# Designing a minibinder for a Campylobacter DUF1353 domain-containing protein

The site studied on this Campylobacter DUF1353 domain-containing protein posed a problem of mixed chemistry. Its mostly helical surface offered aliphatic and aromatic side chains alongside positively charged ones, so a binder had to bury greasy patches without stranding charges. All structures and binding effects described here were computed, and experiments might tell a different story.

Target sequence: MVNRPILKPVGKYQFELVENYRYRDIVIPKGYITDGASVPRIFWSIFPPNKAEYLSAAIVHDYLTDIVIEKKSITFRSADNTFKEMLIDLNVNKIEVTVLYWSVRLYHLLRYGD

Starting binder, 88 residues: EIFEVLREFVKAVKKGSDKAFELFVTFIQLLVENGDLTENQEKKLEKFLEKLTKMFKKNKEKGETDSYTDEEIDELVEIGYKLVEDDQ

Co-folded model of the target and the binder:
Amino acid sequence: MVNRPILKPVGKYQFELVENYRYRDIVIPKGYITDGASVPRIFWSIFPPNKAEYLSAAIVHDYLTDIVIEKKSITFRSADNTFKEMLIDLNVNKIEVTVLYWSVRLYHLLRYGD
Amino acid sequence: EIFEVLREFVKAVKKGSDKAFELFVTFIQLLVENGDLTENQEKKLEKFLEKLTKMFKKNKEKGETDSYTDEEIDELVEIGYKLVEDDQ
Repeated sequence: MVNRPILKPVGKYQFELVENYRYRDIVIPKGYITDGASVPRIFWSIFPPNKAEYLSAAIVHDYLTDIVIEKKSITFRSADNTFKEMLIDLNVNKIEVTVLYWSVRLYHLLRYGD
Repeated sequence: EIFEVLREFVKAVKKGSDKAFELFVTFIQLLVENGDLTENQEKKLEKFLEKLTKMFKKNKEKGETDSYTDEEIDELVEIGYKLVEDDQ
């Protein structure tokens, strides 16, 4: 069973992690603020951001994509694959997982080539 | 029909329209309506996206109005059709 992060809103589409959160070998520190950039804004009209499963996976994905940008120690493809796996672990419907995964793949390919 | 959505998606990409992303979401939803993507379908989709991104980057450099030839569009649509028709 995957525990969900405890988040407080700090702006429109911005959420702050209230305590450390672990997903597998990933530890996201308390105070991390996601701006929801992992999933394009137009996408939220289809998959609302107030659904806890999407938000949980999105914060982990935002954290990993920050690592891609800052350190280049992982790829966007790897971060996107983790996003897919977490959505599956959270029992998100298979159609929704596929749509979300390929949408972030398209976004990262268009923007970064990866 | 899934082919109509594919066609509208390609038109939206050609115009640089923000609707392109919504149409892509719809296309994927229709593509997986009857079951998971096979490994072969995933490879074809990756190639489709790679071709699309190369075309998009080319137009971004030129300012979007001087864009895709009819041949580039036809090639992209053909890859999309094969992706939809792949039932192997």

In the starting model, binder helix 2 lay across the target's I42, I95, V99 and L106, while helix 3 covered the target's W102, L109 and L110. Salt bridges joined binder D36 to target K94 and binder E46 to target R77. A script chose the swaps, always in the binder, and each design was compared with the best so far, the incumbent.

## Design 1

With V25I in helix 2 and T53A in helix 3, the modelled interface improved. The longer I25 kept the target's I46 and exchanged V99 for S103, while A53 stayed against target L109 without threonine's hydroxyl. Binder D36 also gained a hydrogen bond to target T98. Either swap could have suited these largely nonpolar surroundings, and both were carried forward.

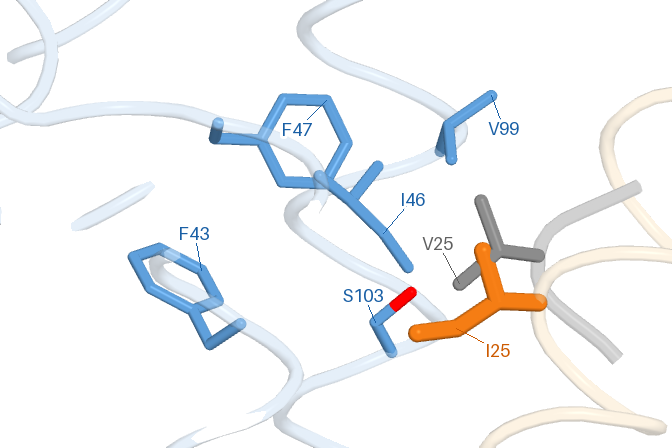
V25I near target I46, V99 and S103, with the old side chain gray, the new one orange and target residues blue. In every panel, a dashed line is a polar contact in that particular model; the text goes by what most predictions agree on, which may be fewer bonds.

## Design 2

I25H and A53Q were predicted to weaken binding greatly, and the binder could not be placed reliably. Both put polar groups against hydrocarbon, at the target's I46 and L109 respectively, which may have been costly to bury. Design 1 remained the incumbent.

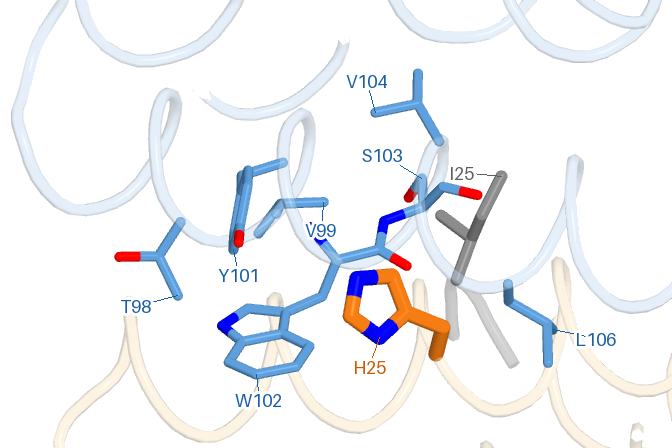
I25H, overlaid on the incumbent's pose, near target V99, W102 and S103.

## Design 3

After L52F and F56I in helix 3, the modelled interface deteriorated sharply, leaving no dependable arrangement. L52 had only grazed target L106, whereas F56 had covered target L109 and L110. Crowding by the new ring or loss of the old one could have been responsible. Neither swap was kept.

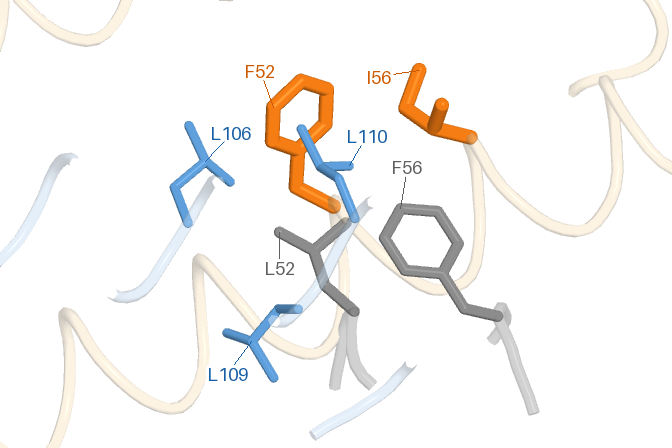
L52F and F56I beside target L106, L109 and L110.

## Design 4

V32L and K57R were predicted to strengthen binding. In helix 2, L32 extended valine's contact with target I95 to include T98. In helix 3, K57 had made no lasting contact, but R57 hydrogen-bonded to the backbone of target R111 and rested against Y112 and G113. Arginine's flat guanidinium group suits both roles, although the gain could not be divided between the swaps. This became the incumbent.

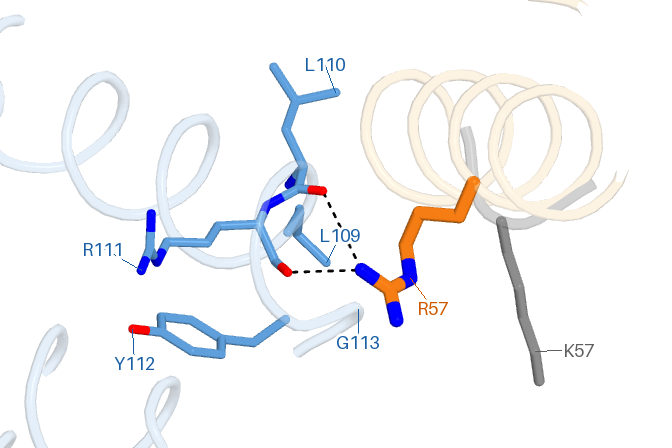
K57R near target R111, Y112 and G113, with the earlier binder overlaid on this design's pose.

## Design 5

I25V and Q29E, both in helix 2, left predicted binding essentially unchanged. V25 lost the target's I46 but retained V99, which position 29 only skimmed as either amide or acid. A smaller hydrophobe at 25 thus seemed acceptable. The incumbent stood.

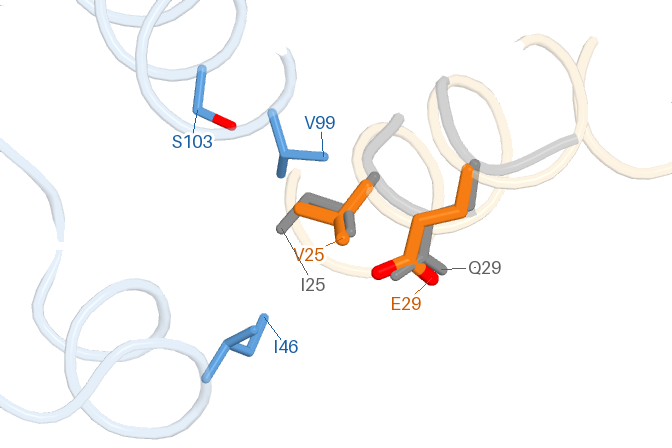
I25V and Q29E near target I46, V99 and S103.

## Design 6

Combining Q29W, L49W and R57I made the modelled interface deteriorate severely, with no trustworthy placement. Tryptophan may have been too bulky where L49 had met target W102, and isoleucine could not supply arginine's hydrogen bond to the target backbone. The causes were inseparable, and the design was discarded.

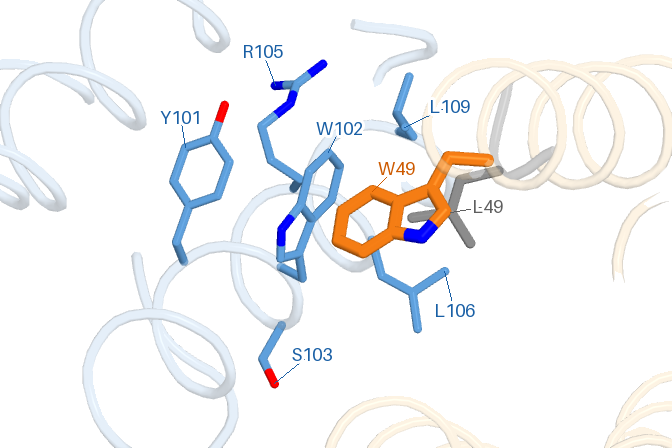
L49W, overlaid on the incumbent's pose, near target W102, L106 and L109.

## Design 7

F9L, F24D and E50Q were predicted to weaken binding drastically, and the complex became uncertain. F9, in helix 1, had touched target L106; F24 had covered target W102, S103 and L106; and E50 had paired with target R77. A carboxylate in the middle of the hydrophobic patch was a plausible liability, though not tested alone. None was retained.

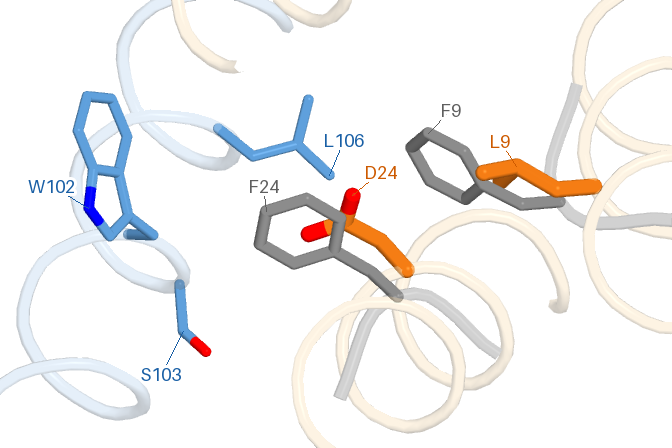
F24D and F9L beside target W102, S103 and L106.

## Design 8

N34Q and E50K made little difference to the modelled interface. Position 34 had no persistent target contact either way. K50 brought a like charge near target R77 but still touched L109 and formed a salt bridge with target D114, perhaps offsetting the lost pairing. Design 4 stayed in place.

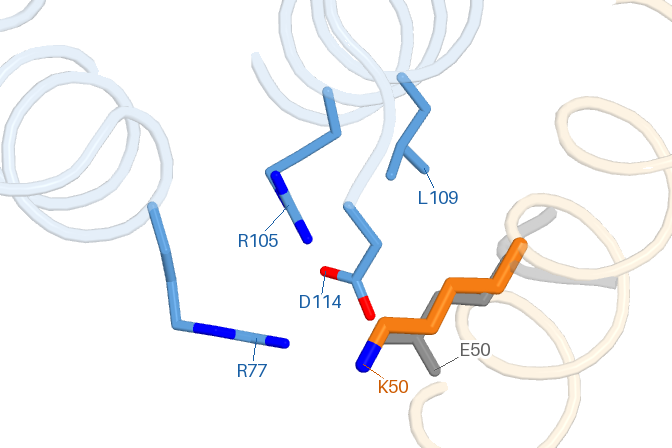
E50K among target R77, L109 and D114.

## Design 9

Under V13I and F21N, the modelled interface deteriorated. Position 13 touched target L110 before and after. F21, in helix 2, had spanned the target's P40, L106 and Y107, whereas the small, polar N21 reached only target I42. Losing that aromatic coverage was the likelier cause, and the pair was dropped.

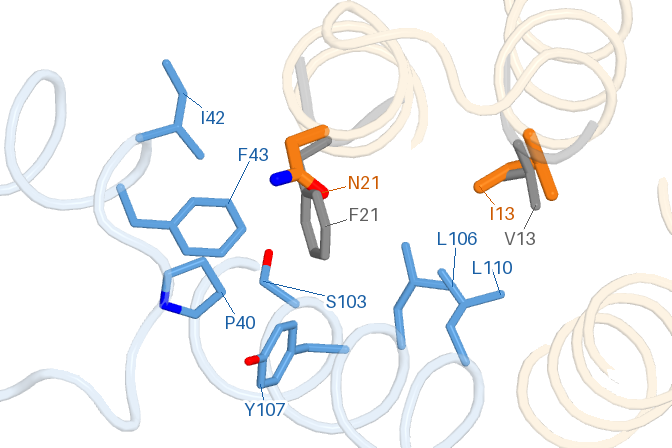
F21N and V13I near target P40, I42, L106, Y107 and L110.

## Design 10

L45K, E50K and R57M were predicted to weaken binding substantially, and no credible complex emerged. Because design 8 had tolerated E50K, suspicion fell on the others: K45 put a charge where leucine had met target W102, and M57 could not donate the hydrogen bond to target R111. The incumbent held.

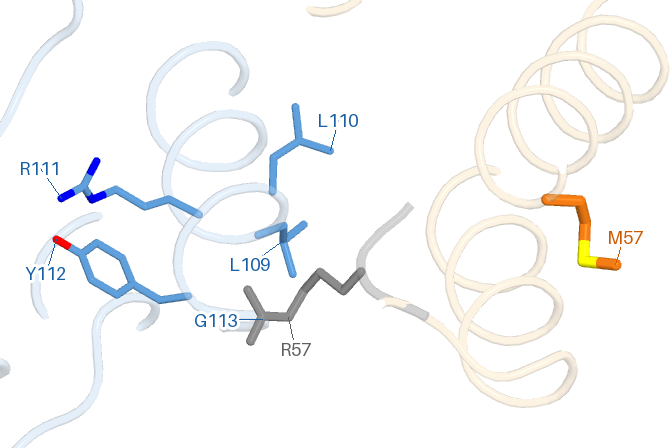
R57M, overlaid on the incumbent's pose, near target R111, Y112 and G113.

## Design 11

With L32M and F56Y, predicted binding stayed about level. Methionine covered target I95 and T98 as leucine had, and tyrosine kept a ring against target L110. Both preserved the character of the contact, which may explain the tolerance. Neither was adopted from this design.

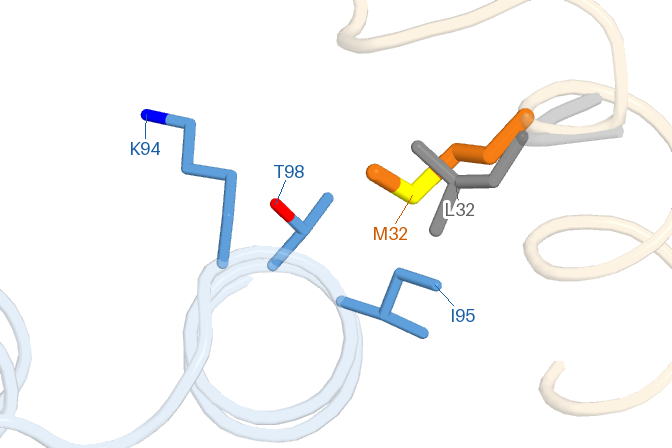
L32M beside target K94, I95 and T98.

## Design 12

F21Y, L45N and F56W caused the modelled interface to deteriorate markedly, leaving the binder's position unresolved. They added a hydroxyl to the ring that had met target L106, replaced a hydrophobe at target W102 with an amide, and enlarged the ring at target L110. Any could have been at fault, and all were set aside.

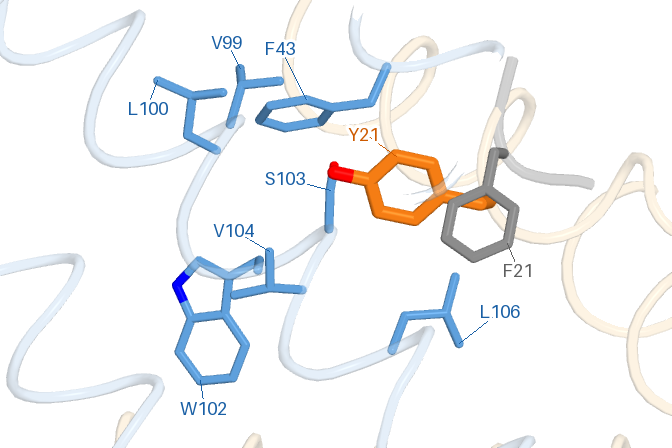
F21Y, overlaid on the incumbent's pose, near target F43, S103 and L106.

## Design 13

For E46Q with E50N, the prediction was much weaker binding, without a reliable docking geometry. Both helix 3 glutamates had formed salt bridges with target R77. Design 8 had coped without one of them, so removing both, with no replacement charge pair, may have been too much. The incumbent was unchanged.

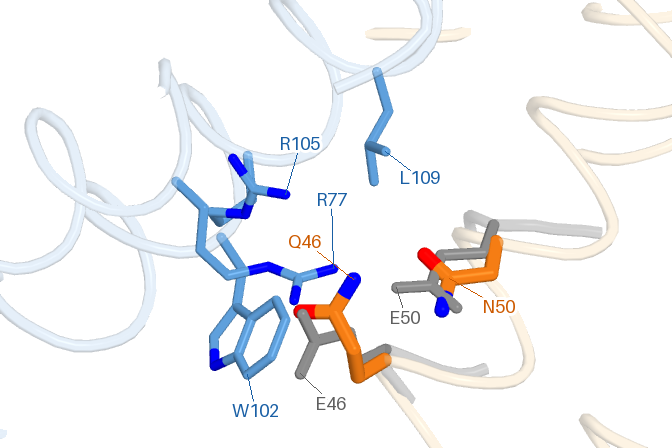
E46Q and E50N near target R77, W102 and L109.

## Design 14

L37V and E50D were predicted to weaken binding heavily, and the binding mode was left in doubt. Loop residue L37 had touched target T98, while E50 had reached target R77 and L109. Both swaps preserved chemistry but shortened the side chain, so lost reach was a possible explanation. Neither went forward.

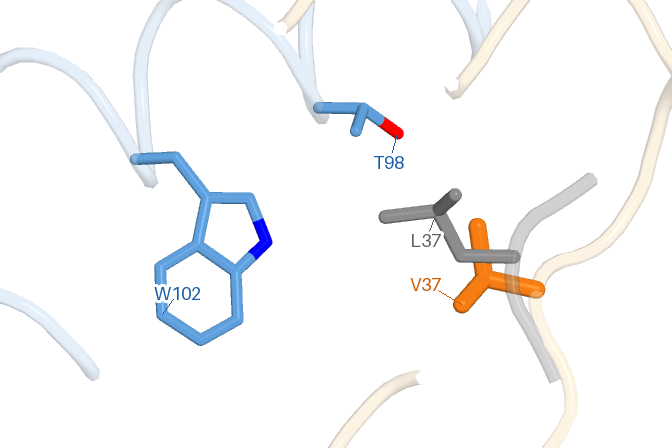
L37V, overlaid on the incumbent's pose, near target T98 and W102.

## Design 15

When F9L accompanied E50K, the modelled interface deteriorated greatly and no placement was convincing. The tolerance of E50K in design 8 pointed to F9L, also present in design 7. The ring may have been needed against target L106 or within the binder's own core. Design 4 remained the incumbent.

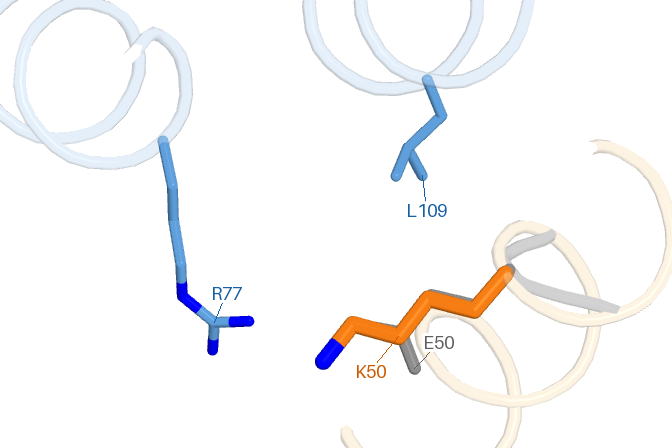
E50K beside target R77 and L109.

## Design 16

E42D, F56Y and V77L together improved the modelled interface. Binder D42, in helix 3, stayed against target W102 but lost glutamate's salt bridge with target K84. Y56 still met target L110, and position 77, in helix 4, had no stable target contact before or after. The contacts did not explain the gain. All three swaps entered the new incumbent.

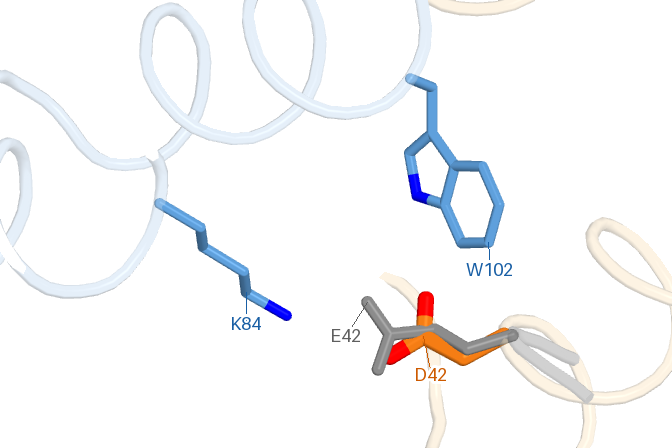
E42D beside target K84 and W102.

## Design 17

L45F and R57L were predicted to weaken binding considerably. F45 still met target W102, but L57 merely brushed target L109 and L110, losing Y112, G113 and the hydrogen bond to R111. Binder L49 and E50 also lost contact with target L106 and L109, respectively. Losing arginine's anchorage was a reasonable explanation, though the bulkier F45 may have contributed. The design was not kept.

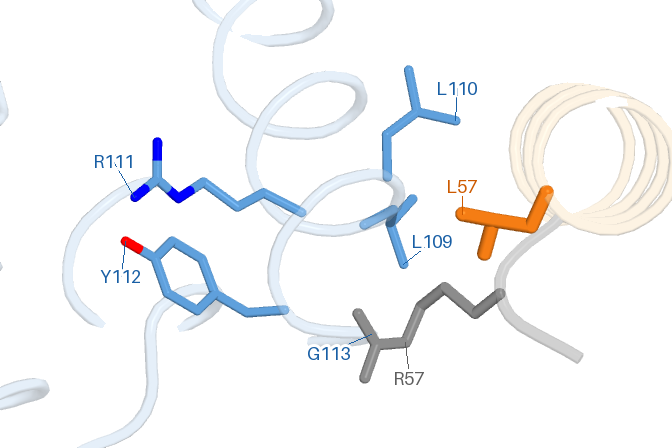
R57L near target L109, L110, R111, Y112 and G113.

## Design 18

With D42S, E46R and L49M, the modelled interface deteriorated steeply, and the binder had no well-defined position. All three original side chains had touched target W102. E46R also replaced a partner of target R77 with a like charge, a possible source of repulsion. The incumbent was retained.

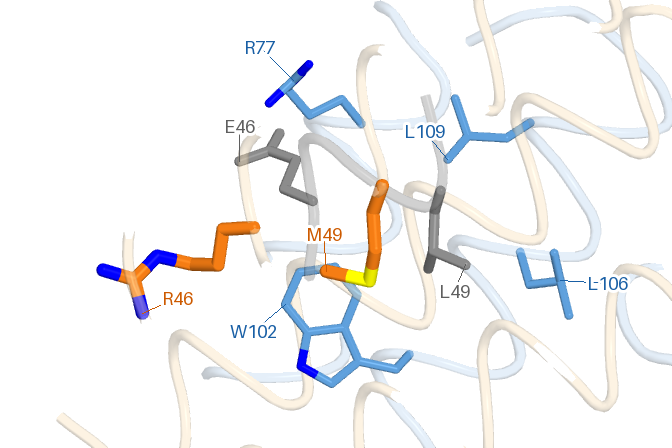
L49M and E46R, overlaid on the incumbent's pose, near target R77, W102 and L106.

## What the predictions favored

Design 16 was the best overall, carrying V25I, V32L, E42D, T53A, F56Y, K57R and V77L. Its interface was modelled confidently, and it was predicted to bind far better than the starting design.

Final sequence: EIFEVLREFVKAVKKGSDKAFELFITFIQLLLENGDLTENQDKKLEKFLEKLAKMYRKNKEKGETDSYTDEEIDELLEIGYKLVEDDQ

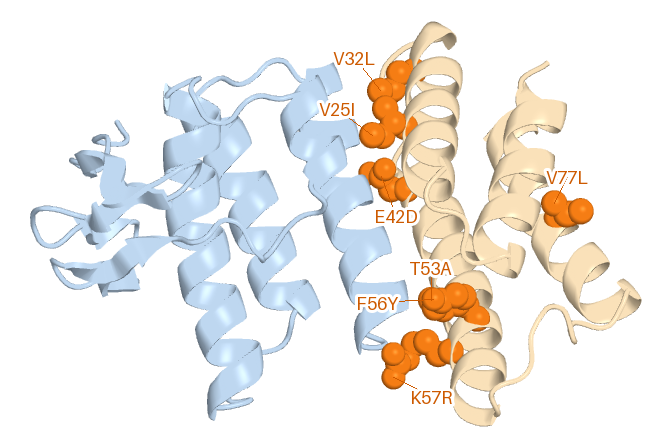
The final complex, with the target pale blue, the binder pale orange and side chains that differ from the start as orange spheres.

The predictions favored a hydrophobic centre, with phenylalanines at binder positions 9, 21 and 24 around target L106, and leucines at 45 and 49 against target W102. Along the target's I95 to V99 stretch, they favored aliphatic binder residues: isoleucine or valine at 25, leucine or methionine at 32, and leucine at 37. Near target L109 and L110, alanine suited binder position 53, and phenylalanine or tyrosine suited 56.

At the edges, the preferred binder had D36 paired with target K94, E46 and E50 facing target R77, and R57 holding the backbone of target R111. Lysine at 50 was tolerated when it found target D114.

Because swaps always came in groups, the cautions remained inferences. The predictions argued against polar or charged groups at binder positions 21, 24, 25 and 45, tryptophan at 49 or 56, a smaller residue at 9, loss of the acid at 46, and a nonpolar replacement for R57.